# Fitting a minibinder to a ribonuclease H-like protein

This site on a ribonuclease H-like protein from Hyloidea posed a mixed chemical problem. Tyrosines, a tryptophan and isoleucines lay among arginines, lysines and aspartates, so a binder had to cover oily surface while accommodating charges of both signs. The structures here were modeled rather than measured, and every effect on binding is a prediction drawn from them.

Target sequence: MAQETAGFVHVTDKPLQNPQFELFVDGSRYMNDEERFVTGFEVVTLNEILIQKPLPPHMSAQEAELRALTEACTIAKGTTANIYTDSRYAFGIAHDYGPIWRSRSFLRAQGKPIKNSVAVGRLMQAIMLPEQVAIIKVKAHTQGLSLEAKGNDQADRAAKAAALLDWTQDPEGPMCYKVDSGTTVPSDL

Starting binder, 65 residues: MKKIGLSPERMKDLRELMKKLTGKDYDSLSDDEMIDLSFDYFQDADDETFDLFHEVSLKNYKKEV

Computed backbone of the complex, before any changes:
Amino acid sequence: MAQETAGFVHVTDKPLQNPQFELFVDGSRYMNDEERFVTGFEVVTLNEILIQKPLPPHMSAQEAELRALTEACTIAKGTTANIYTDSRYAFGIAHDYGPIWRSRSFLRAQGKPIKNSVAVGRLMQAIMLPEQVAIIKVKAHTQGLSLEAKGNDQADRAAKAAALLDWTQDPEGPMCYKVDSGTTVPSDL
Amino acid sequence: MKKIGLSPERMKDLRELMKKLTGKDYDSLSDDEMIDLSFDYFQDADDETFDLFHEVSLKNYKKEV
């Protein structure tokens, strides 16, 4: 009995024709002027930044990229979306490794957790939220006029800005989200 | 939840890819161990190497369509 379709049926790697959302995600980690690492992520459209948040500085770029994709799926709950990422890592987990590990409770064969298991698990929960979603790999820093190139460039610049300002730009102390019912908890858990 | 993996055809392709990349034969590893090992490599992979891993999975996915 071959289980060749390990991926989620509602998730594709090719753009949907008329999505309700076009979302561009990025995460970054870099060394600031004080020679300290800072980490941040964001989710944007072509026209506006929907989320721009710092992360604890020990979090890797991979964790930031997973977090950005997770939040984009959450924004697209109950809708249809194209979500663009330049992260091979996040793309591969969404399409190739995540479904397999979910079926194994995010454990390696020997019983230890997979790398970034909490972030991967959160993505695997959030990826279920859209009605239909395309997670699309784009080349980083592309210079073309395509929708993917323009949106990826905006997301990259905004993620770097978020990471740079994480110690001084925490709006009102808690998370960057505006308060509404059910979406304002500082922890997604 | 039902355990998910790769078909025997896809596992053969994955093992051949890993042997090409590492120069080692992994006959003693289970399929789950092989999948886990491949993840360890893709974390630092360049675009070409990662695309090869994704192609293994997509070939399996495309067969059902």

## 1. Candidate F50Q

Phe50, in the binder's third helix, rested against target Arg88. Introducing F50Q increased the predicted affinity. Gln50 kept that contact, so the contacts did not explain the gain, though a polar amide may suit this charged neighbor better. The mutation was carried forward.

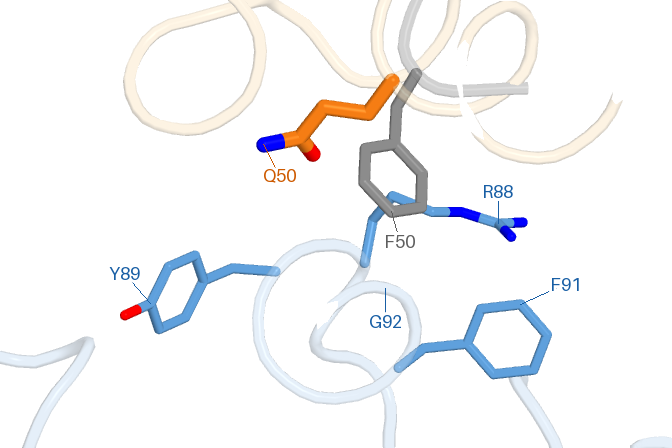
F50Q near target Arg88 and Tyr89, with the old side chain gray, the new one orange and target residues blue. Here and below, any dashes link polar atoms that lie close in one sampled model; some don't hold up in repeat predictions, and the text doesn't count them.

## 2. Candidate D32N

Asp32, in the binder's second helix, leaned on target Arg104. After D32N, the modeled affinity was about the same. Asn32 kept the contact and added a backbone hydrogen bond, suggesting that charge was dispensable here at this stage. The running best stood.

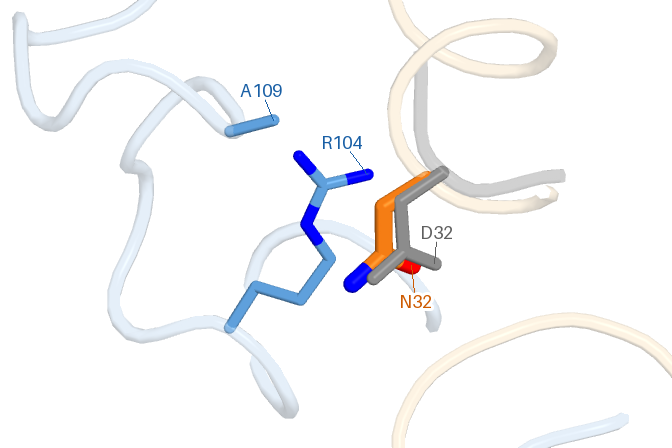
D32N beside target Arg104 and Ala109.

## 3. Candidate H54I

His54, in the binder's third helix, touched target Phe91 and hydrogen-bonded to Asp96. The H54I mutant was expected to bind more avidly than the running best. Ile54 gave up Asp96 but packed against target Arg88, Phe91 and Lys137, while binder Asp51 gained a salt bridge to Lys137. A branched hydrocarbon probably suited the ring and the long stems of those basic residues. H54I was retained.

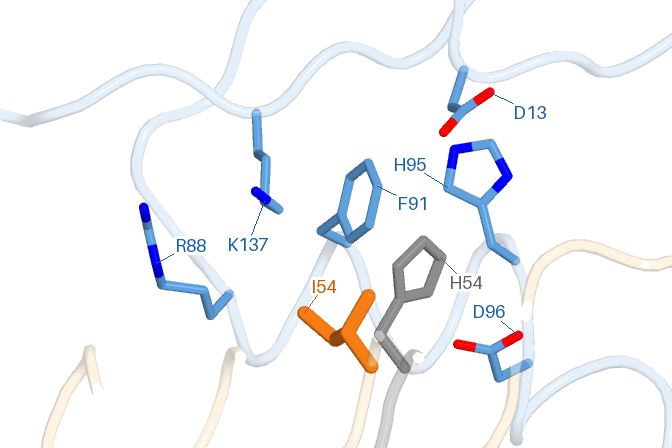
H54I among target Arg88, Phe91, Asp96 and Lys137.

## 4. Candidate S38V

Ser38, in the binder's second helix, hydrogen-bonded to target Tyr97. Introducing S38V decreased the predicted affinity. Valine touched the tyrosine but had no hydroxyl to offer, and packing apparently could not replace the bond. Serine stayed.

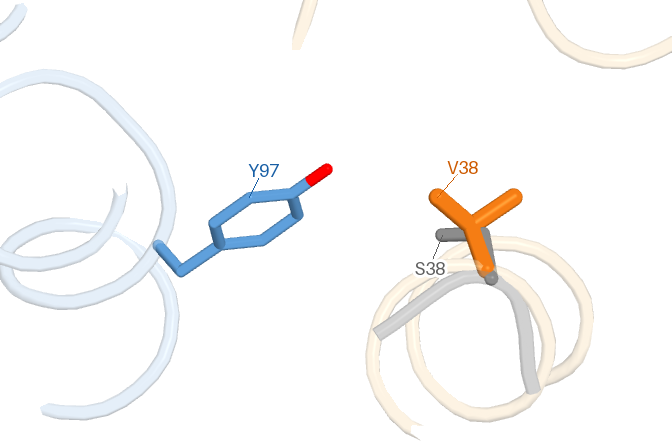
S38V against target Tyr97.

## 5. Candidate K59E

Lys59, in the binder's fourth helix, formed a salt bridge with target Asp13. After K59E, the computed affinity was essentially unchanged. Glu59 only grazed target Glu4 and Asp96, suggesting that the lysine's bridge had contributed little. The mutation was set aside.

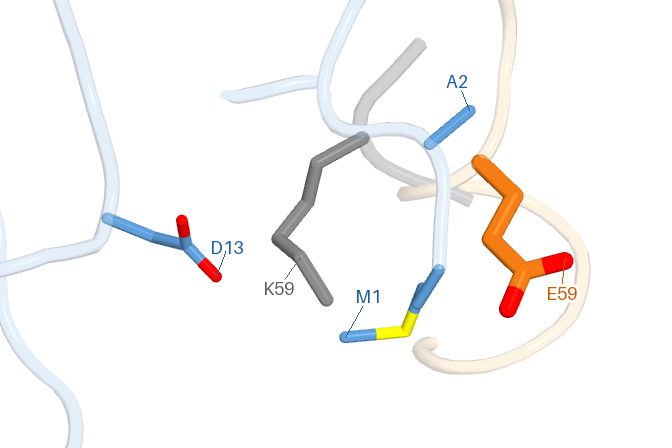
K59E near target Met1, Ala2 and Asp13.

## 6. Candidate D36Y/S57A

Asp36, in the binder's second helix, paired with target Arg104, touched Arg108, and hydrogen-bonded to Trp101 and the Ala109 backbone. Binder Ser57, in a loop, touched target Asp96. The D36Y/S57A mutant was predicted to bind less avidly than the running best.

Tyr36 lay against target Trp101, Arg108 and Ala109 and bonded to the Leu107 backbone, while Ala57 made no lasting contact. Losing the Arg104 salt bridge was a plausible cause, but neither mutation was tested alone. Both were dropped.

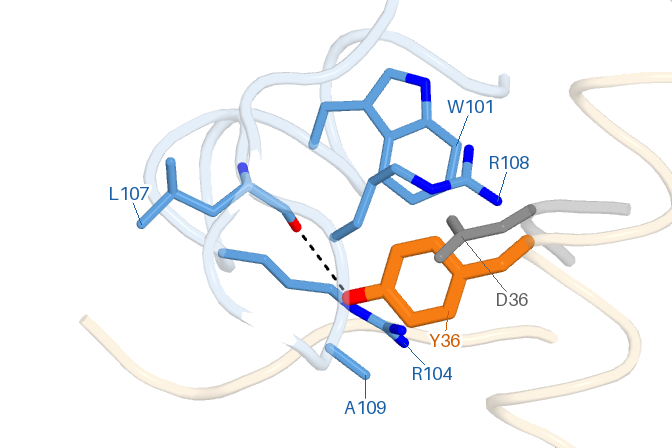
D36Y among target Trp101, Arg104, Leu107, Arg108 and Ala109.

## 7. Candidate S57V

Binder Ser57 still rested on target Asp96. Introducing S57V left the predicted affinity about where it was. Valine also reached target Tyr97, but that extra contact seemed to add little, and serine remained.

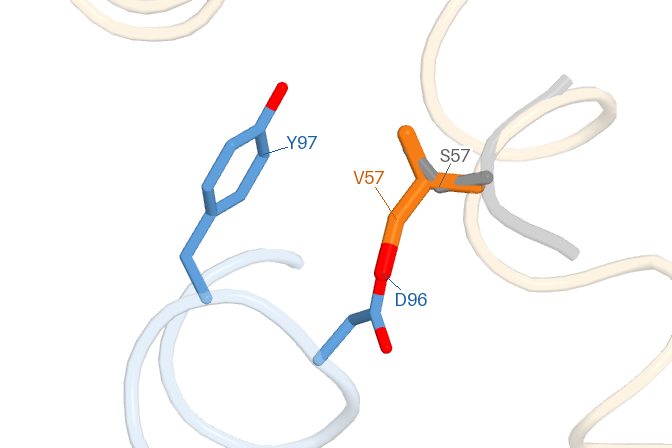
S57V beside target Asp96 and Tyr97.

## 8. Candidate Q43E/K59R

Gln43, in the binder's second helix, touched target Tyr89 and made a backbone hydrogen bond with Gln62. Binder Lys59 paired with target Asp13. After Q43E/K59R, the modeled affinity was higher.

Glu43 kept the old contacts and added a salt bridge to target Lys115. Arg59 bridged target Asp13 and Asp96 and lay against His95, while binder Leu58 gained contacts with Asp96 and Ile100. Both mutations matched nearby charges, though this candidate could not separate their contributions. Both were carried forward.

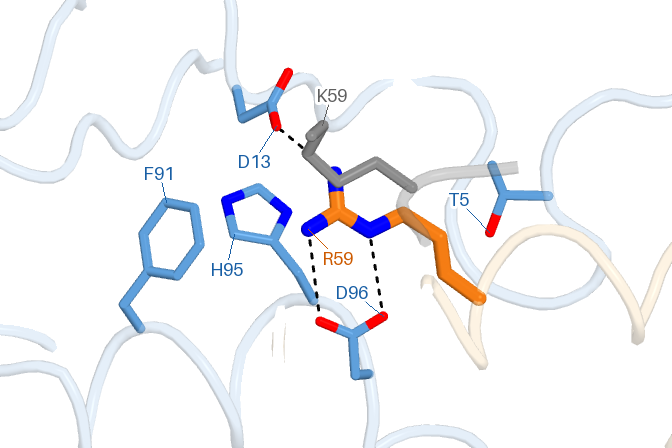
K59R near target Asp13, His95 and Asp96, with the old binder laid onto the new pose.

## 9. Candidate F42L

Phe42, in the binder's second helix, nestled against target Arg88, Tyr89, Gly92 and Tyr97. The F42L mutant was expected to bind far less avidly than the running best. Leucine reached only Tyr97. Glycine's lack of a side chain leaves room on a helix, which a broad ring probably filled better. Phenylalanine stayed.

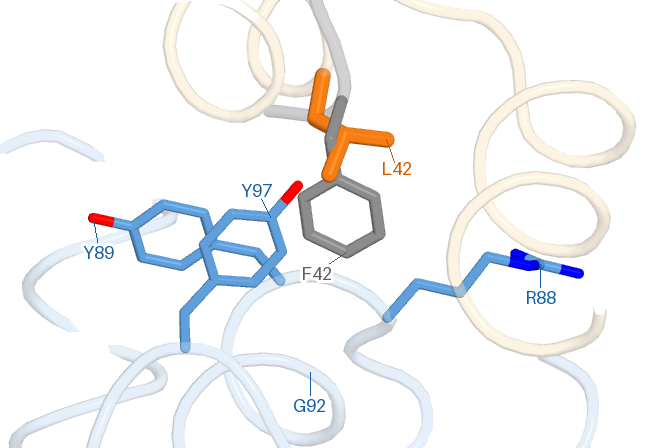
F42L among target Arg88, Tyr89, Gly92 and Tyr97.

## 10. Candidate E43H

Binder Glu43 paired with target Lys115 and contacted Gln62 and Tyr89. Introducing E43H made little difference to the predicted affinity. Histidine lost the salt bridge but added hydrogen bonds to target Gln62 and Asn116, perhaps an even trade. Glu43 remained.

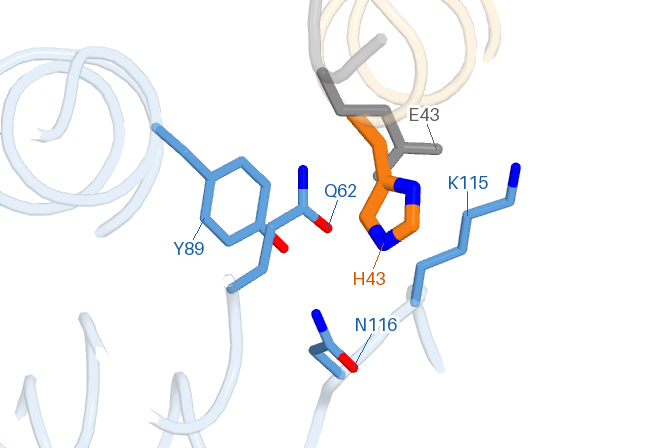
E43H among target Gln62, Tyr89, Lys115 and Asn116.

## 11. Candidate D51W

Asp51, in the binder's third helix, formed salt bridges with target Arg88 and Lys137. After D51W, the computed affinity was much lower. Tryptophan merely packed against Arg88, and the binder shifted on the target. Lost charge, added bulk or both could have been responsible. The mutation was discarded.

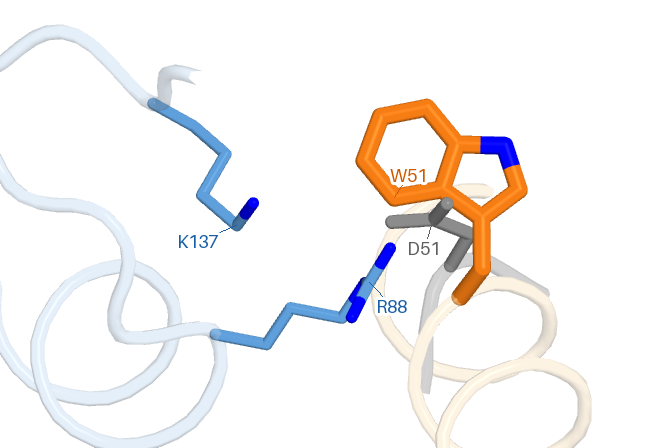
D51W beside target Arg88 and Lys137.

## 12. Candidate G5K/K63V

Gly5, in a binder loop, had no stable target contact, and Lys63, in the fourth helix, only brushed target Gln3, Glu4 and Thr5. The G5K/K63V mutant was predicted to bind about as well as the running best. Lys5 found no partner and Val63 just skimmed Glu4, so both positions appeared peripheral. Neither mutation was kept.

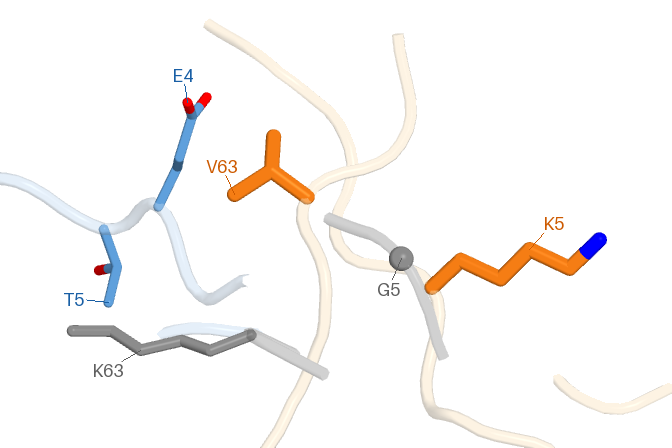
G5K/K63V with target Glu4 and Thr5, the old binder laid onto the new pose.

## 13. Candidate D51Q

Binder Asp51 still linked target Arg88 and Lys137. Introducing D51Q sharply decreased the predicted affinity. Glutamine hydrogen-bonded to Arg88 but could form neither salt bridge. Since a modest amide and a bulky tryptophan both fared badly, lost negative charge was the likeliest shared cause. Aspartate stayed.

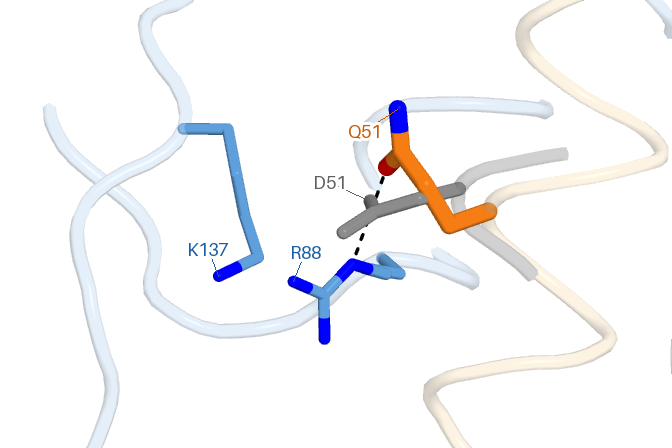
D51Q beside target Arg88 and Lys137.

## 14. Candidate F42D

Binder Phe42 covered target Arg88, Tyr89, Gly92 and Tyr97. After F42D, the modeled affinity was far lower. Aspartate gained a salt bridge to Arg88 and a hydrogen bond to Tyr97, but the packing vanished and the binder moved. As with leucine, the ring's coverage seemed hard to replace. The running best stood.

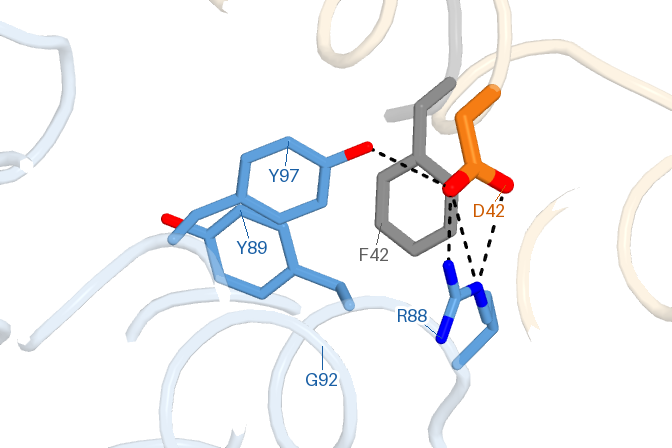
F42D among target Arg88, Tyr89, Gly92 and Tyr97.

## 15. Candidate I35L/R59D

Ile35, in the binder's second helix, touched target Tyr97 and Ile100, while binder Arg59 engaged Asp13, His95 and Asp96. The I35L/R59D mutant was expected to bind less avidly than the running best. Leu35 kept only Ile100, and Asp59 had no steady partner. Losing arginine's bridges may have mattered, but the leucine could also have contributed. Both mutations were dropped.

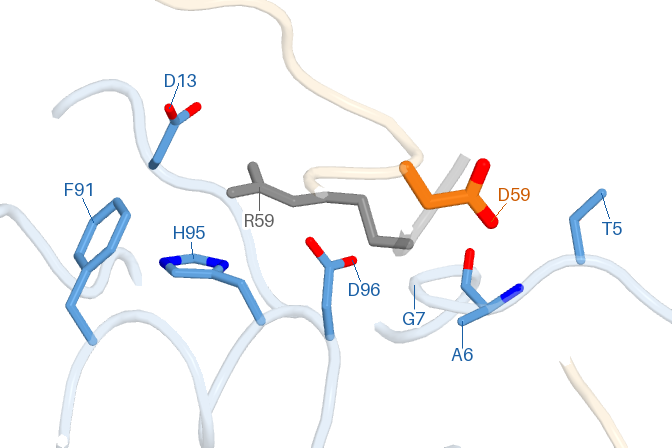
R59D near target Asp13, His95 and Asp96.

## 16. Candidate R59K

Binder Arg59 spanned target Asp13 and Asp96 and rested on His95. Introducing R59K decreased the predicted affinity. Lysine kept the charge but held no persistent contact, and the binder's position changed. This isolated a benefit of arginine, probably because its broad guanidinium group can engage several partners at once. It also fitted the earlier indifference between lysine and glutamate. Arg59 stayed.

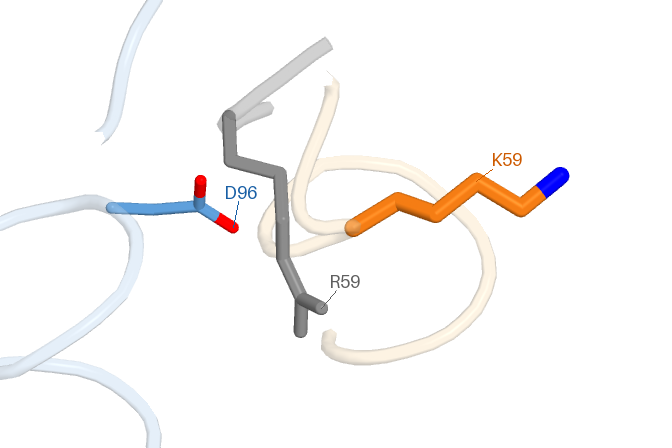
R59K near target Asp96, with the old binder laid onto the new pose.

## What this target wants from a binder

The best design overall was candidate 8, carrying Q43E/F50Q/H54I/K59R. It was predicted to bind far better than the starting binder, and its interface was modeled with confidence.

Final binder: MKKIGLSPERMKDLRELMKKLTGKDYDSLSDDEMIDLSFDYFEDADDETQDLFIEVSLRNYKKEV

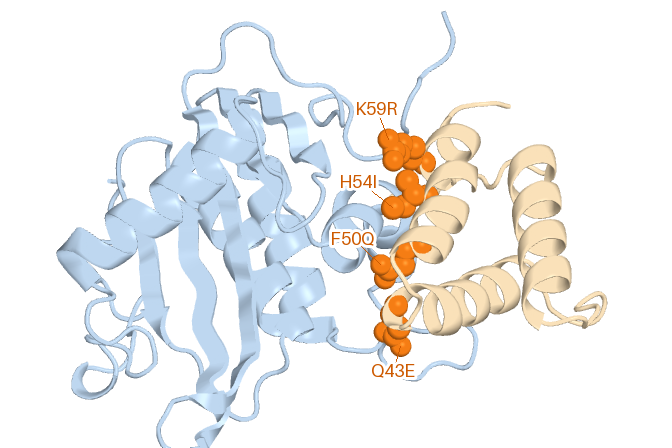
The final complex, with the target pale blue, the binder pale orange and side chains that differ from the start as orange spheres.

The predictions most strongly favored an aromatic ring at binder position 42, over target Tyr89, Gly92 and Tyr97, and a negative charge at 51, between target Arg88 and Lys137. They also favored binder Ile54 against target Phe91, a small hydroxyl at 38 for target Tyr97, glutamine over phenylalanine at 50, and arginine at 59 for target Asp13 and Asp96.

Binder Asp36 faced target Arg104 and seemed worth keeping, though it was never changed alone. Binder Phe39, Asp40 and Asp47 also sat in the interface but went untested. Binder positions 5, 32, 43, 57 and 63 tolerated the alternatives tried, with little predicted effect.

The changes to avoid, according to the models, were replacing the ring at 42 with a smaller side chain, neutralizing 51, removing the hydroxyl at 38, and treating lysine as equivalent to arginine at 59.